User: The target is the CUB domain of mouse low-density lipoprotein receptor-related protein 10.

Target sequence: CEAPPAVLSEVQGTLQRPLGRDSRSSPANCTWVILGSKDQTVTVRFQKLHLACGSEHLILHSPLQPPISLCEAPSGPLQLPGGNVTITYSYAGARAPMGQGFLLTYSQD

Starting nanobody, numbered sequentially: QLQLVESGGGLVQAGGSMRLSCAASRNIAYLLVGWHRQAPGKQRELVAKIYLDTTLYADSVKGRFTISRDNTKNTVYLQMNSLKVEDTAVYYCAATELLIFNTYWGQGTQVTVSS

In silico complex, binder last:
Amino acid sequence: CEAPPAVLSEVQGTLQRPLGRDSRSSPANCTWVILGSKDQTVTVRFQKLHLACGSEHLILHSPLQPPISLCEAPSGPLQLPGGNVTITYSYAGARAPMGQGFLLTYSQD
Amino acid sequence: QLQLVESGGGLVQAGGSMRLSCAASRNIAYLLVGWHRQAPGKQRELVAKIYLDTTLYADSVKGRFTISRDNTKNTVYLQMNSLKVEDTAVYYCAATELLIFNTYWGQGTQVTVSS
């Protein structure tokens, strides 16, 4: 998950916490870029979101609002206007993460 | 600071071709780079954009326009074929940093398509 960001241009898709290489390696850093028109809104829905707050970070970056940092499930779907969304996941622990991870779906309208 | 300078615009007959260039003052390999256009009295609209190797085009230009870039020259290109009078606009180069969503704009270059 460090390399160049993964670029997602499909109308919808699914992301989950990376199943990793050795948890004793460098901290995991993953970036996904959802690429769309500025007239589109990206909707993010979580089937699962339970991260180790403080050591695992899932952050949604979008053009028209401050970044949204999450470690527990939000009350409903998130609407992210502006066409492009960057999702970052990072973990800076020495052991495997304690949380159950995340599973999300996104759609572009 | 990032500076973007467009070139290549001008007058062209309908059905013709034209290539726009956008020179950047620093490395653009990890930026979202693209072309927008604004016709008189209309809002600025996306024409094409490229991030890494992925491209996206407005429906009105698909099949006629091609965006590309040369990272060794920090330059982005827009190849415009089969031009129509409706393509007449000022064309702007833009580059966006995708974590902070800071967007840099060029000054624009006029493209005029005559019938």

Every structure and binding outcome here comes from computation rather than experiment.

How does the nanobody mutation F101H affect the bound state?

Model: It is predicted to stabilise it. In CDR3, F101 rests against the target's H61, S62, P63 and N84. Histidine keeps those contacts and adds a hydrogen bond to the H61 backbone, which may explain the gain. This mutant becomes the working design.

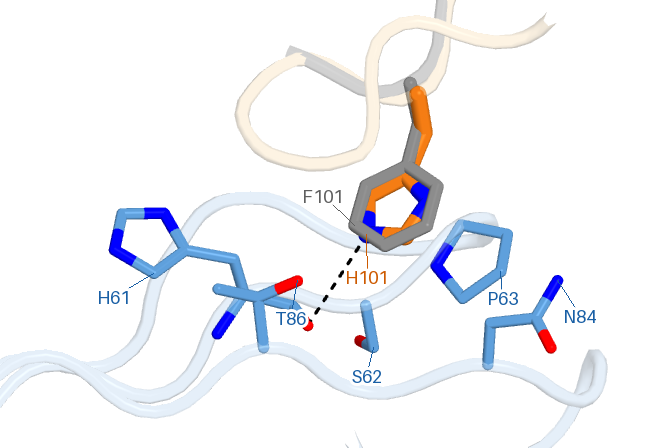
F101H, with the old side chain in gray, the new in orange, and target H61, S62, P63 and N84 in blue. Throughout, dashed lines are the polar contacts of just the one model drawn; the text counts only contacts that most of the models share.

User: Is K49E tolerated without loss of affinity?

Model: No, predicted affinity falls. K49 in CDR2 hydrogen-bonds to target N84 and the backbone of target G36. Glutamate, shorter and unable to donate such bonds, finds no lasting contact, and binder L32 and L56 also lose touch with target L35.

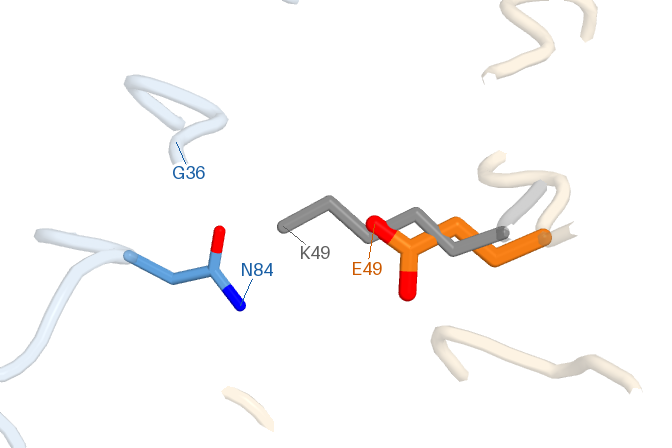
K49E beside target G36 and N84.

User: Does L52K outperform the working design?

Model: No, it is predicted to bind far worse. L52 in CDR2 lies against target P5 and V7, a nonpolar patch that probably suits a charge poorly. The mutant cannot be placed reliably, so its contacts are unknown.

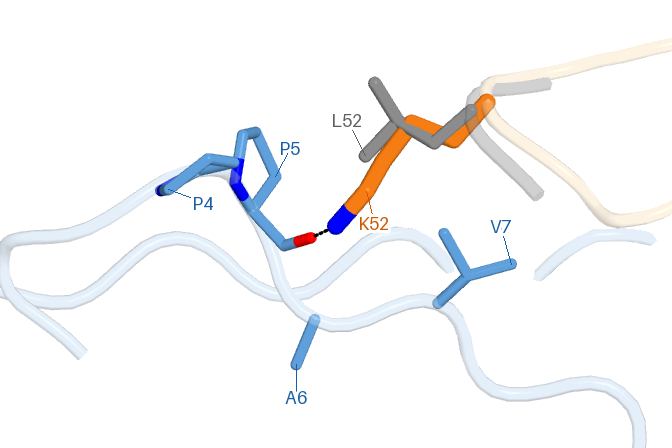
L52K beside target P4, P5 and V7.

User: What does T54Y+L56Y do to the strength of the complex?

Model: It greatly weakens the modelled complex, leaving no dependable binding arrangement. In CDR2, T54 touches target V7, and L56 touches target L35 and G36. Two large rings may crowd this surface, though the pair alone cannot show which matters.

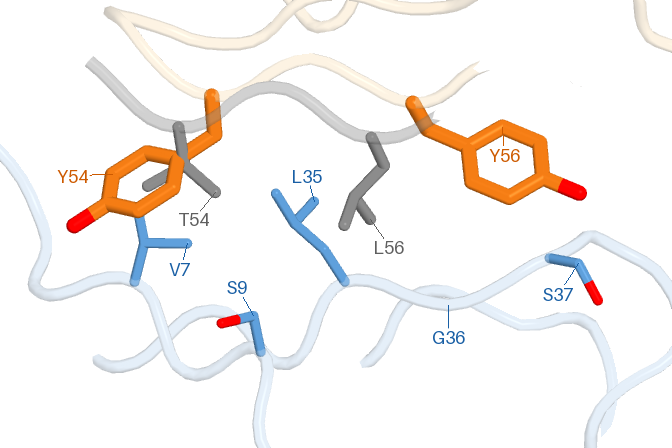
T54Y+L56Y near target V7, L35 and G36.

User: How would you characterise the impact of L56N+L99V?

Model: The computed bound state is destabilised. N56 trades leucine's packing against target L35 and G36 for a hydrogen bond to the G36 backbone and contact with S37. In CDR3, V99 keeps leucine's packing and backbone hydrogen bond with target H61. Lost nonpolar contact at 56 is a plausible cause, but neither mutation is isolated.

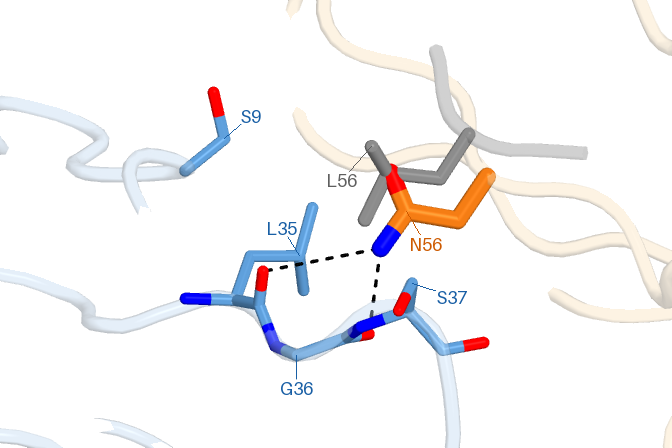
L56N near target L35, G36 and S37.

User: Is Y51M tolerated?

Model: No, a loss of affinity is predicted. The Y51 ring in CDR2 spans target P5, V7, V33 and L35. Methionine reaches only V7, suggesting that a slim, flexible chain covers too little of this hydrophobic patch.

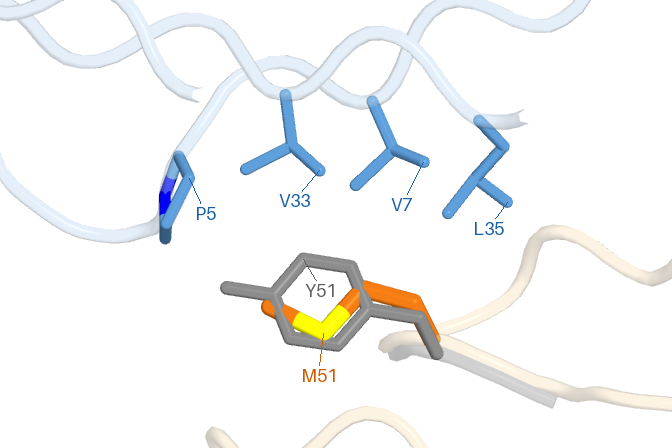
Y51M with target P5, V7, V33 and L35.

User: Does L56Y alone beat the working design?

Model: No, its computed binding is far worse. Where leucine fits against target L35 and G36, tyrosine yields no trustworthy placement. L56Y is therefore damaging even without T54Y.

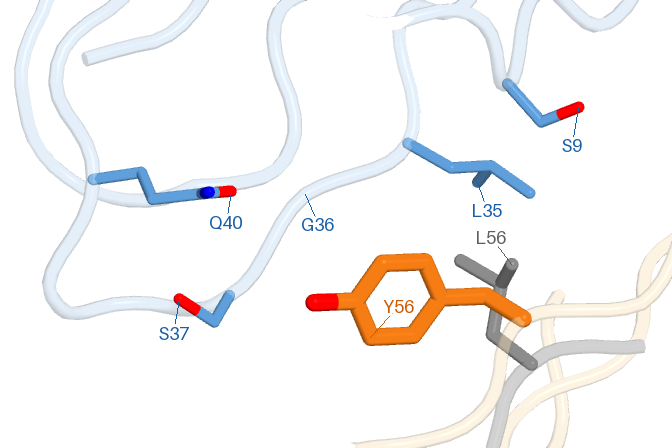
L56Y among target S9, L35, G36, S37 and Q40.

User: What does L56F do to the complex?

Model: It is predicted to weaken it sharply, again with no clear docking geometry. Phenylalanine lacks tyrosine's hydroxyl, so the bulky ring itself is the likely problem beside target L35 and G36.

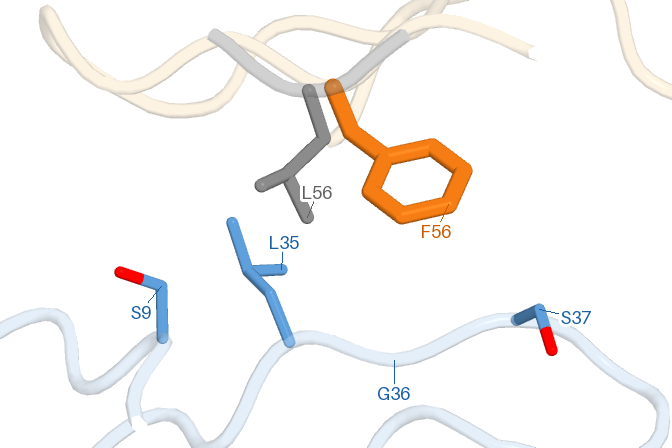
L56F among target S9, L35, G36 and S37.

User: How does Y51V affect the bound state?

Model: It destabilises it in the model. Valine retains target V7 and L35 but loses P5 and V33, and a new contact between binder K49 and target L35 does not compensate. As with methionine, hydrophobicity without a ring's breadth seems insufficient.

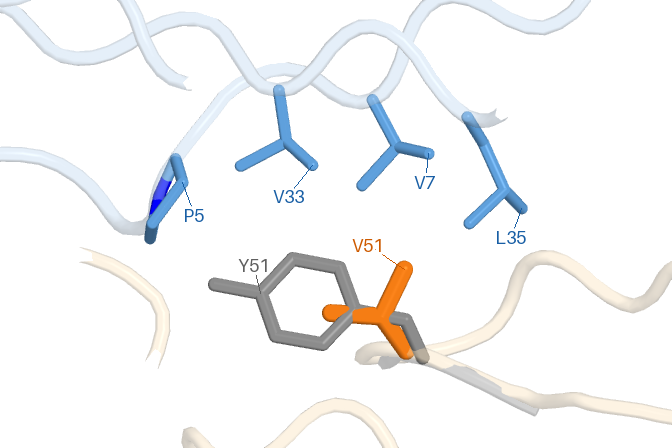
Y51V with target P5, V7, V33 and L35.

User: Does affinity hold up under Y51G+L98E?

Model: No, expected affinity drops steeply, and no convincing complex emerges. Glycine removes the ring covering the target's hydrophobic patch. L98 in CDR3 touches target V33 and N84 and hydrogen-bonds through its backbone to target T86, so glutamate would bring a charge beside nonpolar V33. Either mutation could be responsible.

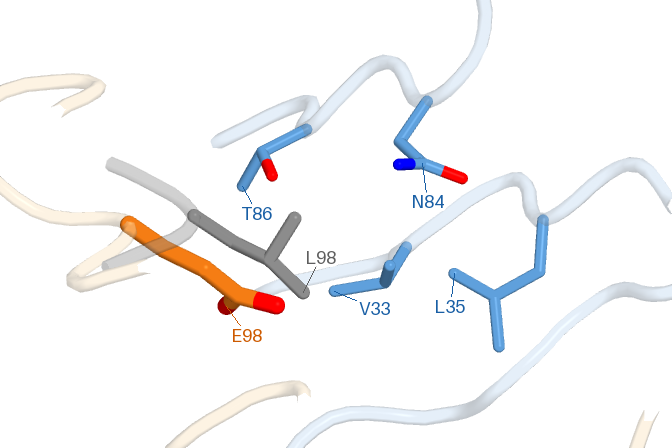
L98E, overlaid on the working design's pose, near target V33, L35, N84 and T86.

User: Does Y51F+T55A outperform the working design?

Model: Yes, by a wide predicted margin. In CDR2, F51 keeps target P5, V7 and V33 but gives up L35, while position 55 has no steady target contact before or after. Elsewhere, salt bridges form from binder K49 to target D39 and from framework D59 to target K38, and binder L56 gains target S37. Binder H101 loses its hydrogen bond to target H61 and its packing against N84.

The CDR2 loop may settle differently, letting the charges pair, but neither mutation can be credited alone. Both join F101H in the working design.

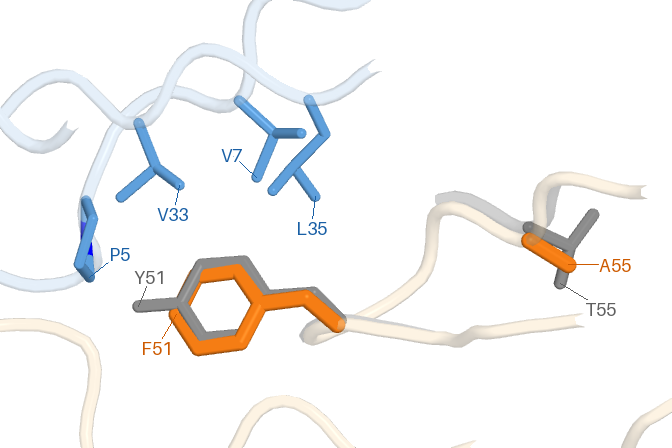
Y51F+T55A with target P5, V7, V33 and L35.

User: What does F51Y+L56Y do to binding strength?

Model: It greatly reduces predicted strength, and the mutant's position is uncertain. F51 covers target P5, V7 and V33, while L56 nestles among target S9, L35, G36 and S37. The result fits the earlier trouble with rings at 56, although the restored hydroxyl at 51 may contribute.

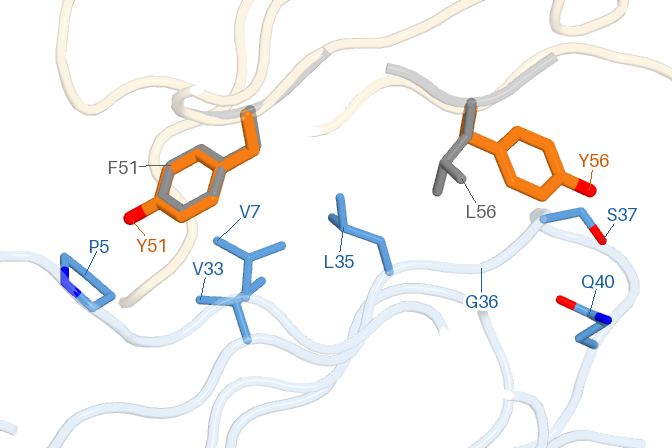
F51Y+L56Y near target P5, V7, V33, L35 and G36.

User: What is the impact of F51V+H101F on the bound state?

Model: The modelled state is strongly destabilised. V51 touches target V7 and L35, losing P5 and V33. F101 still lies against target H61, S62 and P63 and touches N84, but lacks histidine's hydrogen bond to the N84 backbone. Both salt bridges vanish, and new contacts from binder Y30 and L52 to target P4 do not compensate. The two mutations' effects cannot be separated.

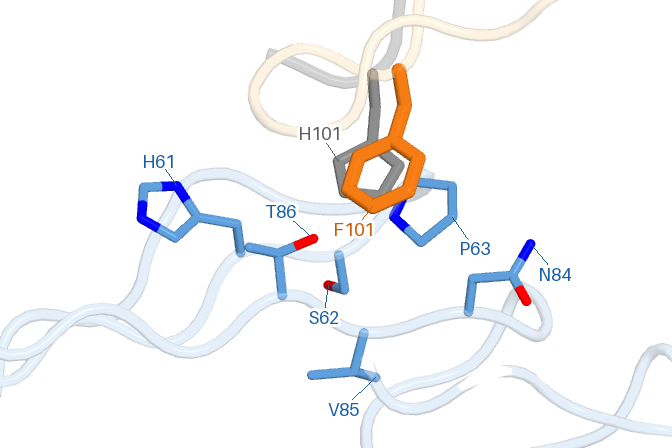
H101F beside target H61, S62, P63 and N84.

User: Is H101N tolerated without loss of affinity?

Model: No, computed affinity falls a long way. Asparagine touches target P63 and hydrogen-bonds to the S62 backbone, but loses histidine's packing against H61 and S62 and its bond to N84. Binder K49 also loses its salt bridge to target D39, although binder R44 gains a backbone hydrogen bond to target K38. Polarity without a ring appears inadequate here.

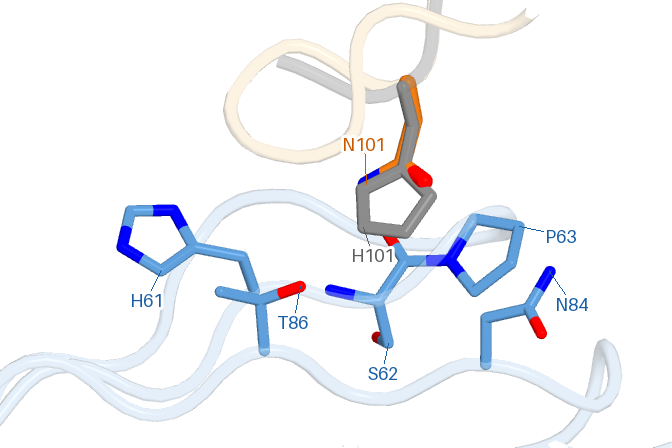
H101N beside target H61, S62, P63 and N84.

User: Does F51I+L52I bind better than the working design?

Model: No, it is predicted to fall far short. I51 keeps target V7 and V33 and swaps P5 for L35, while I52 sits against target P5 and V7, which L52 only grazes. These local contacts do not explain the drop. The loss of both salt bridges may, perhaps because the branched side chains shift CDR2.

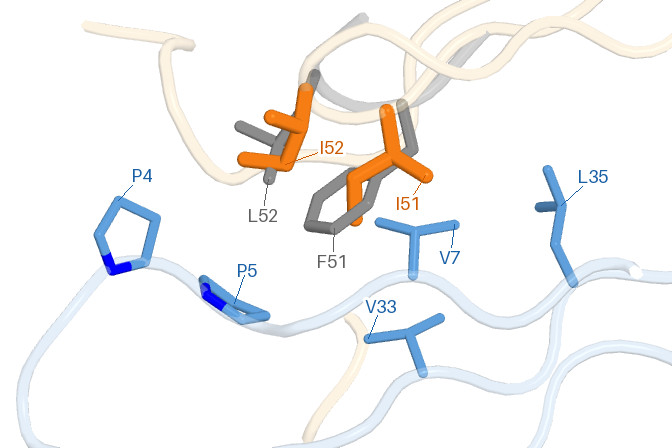
F51I+L52I with target P5, V7, V33 and L35.

User: What does Y30K+K49S do to the strength of the complex?

Model: It weakens it severely in the prediction, with no reliable bound arrangement. Y30 in CDR1 only brushes target P4 and P5, whereas K49 bonds with target G36, D39 and N84. Serine is probably too short for that network, though Y30K may share the blame.

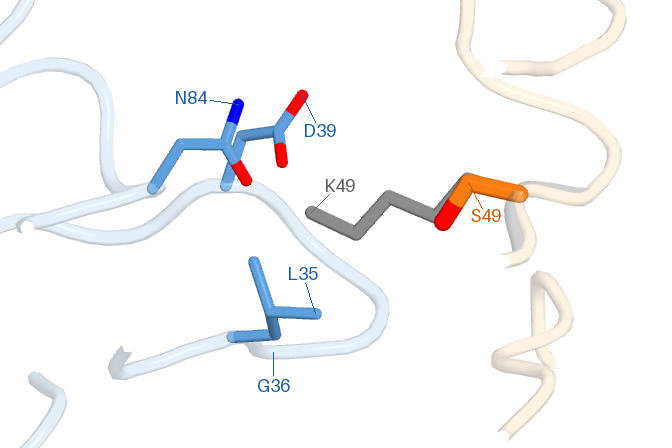
K49S, overlaid on the working design's pose, near target G36, D39 and N84.

User: Which design ranks best overall?

Model: The one carrying Y51F+T55A+F101H, which is predicted to bind far better than the start.

Its sequence: QLQLVESGGGLVQAGGSMRLSCAASRNIAYLLVGWHRQAPGKQRELVAKIFLDTALYADSVKGRFTISRDNTKNTVYLQMNSLKVEDTAVYYCAATELLIHNTYWGQGTQVTVSS

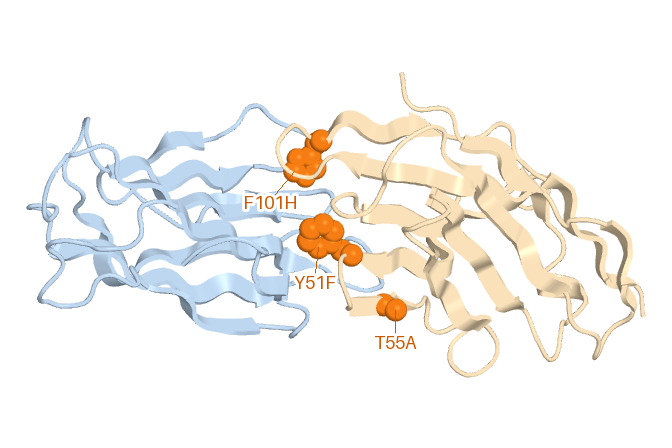
The whole final complex, with the target pale blue, the binder pale orange and the side chains changed by Y51F+T55A+F101H as orange spheres.

User: What does this target want from a binder?

Model: The predictions favour an aromatic ring at binder position 51 over target P5, V7 and V33, best as phenylalanine paired with A55. They favour leucine at 56 against target L35 and G36, and histidine at 101, offering both a ring and a hydrogen bond near target H61, S62, P63 and N84.

Binder K49 supplies a long, positive side chain for target G36, D39 and N84, and binder D59 pairs with target K38. Binder L98 and L99 add nonpolar packing and backbone hydrogen bonds, the latter to target T86 and H61.

The predictions disfavour aromatic rings at 56, non-aromatic replacements at 51, lysine at 52, glutamate at 49 and asparagine at 101.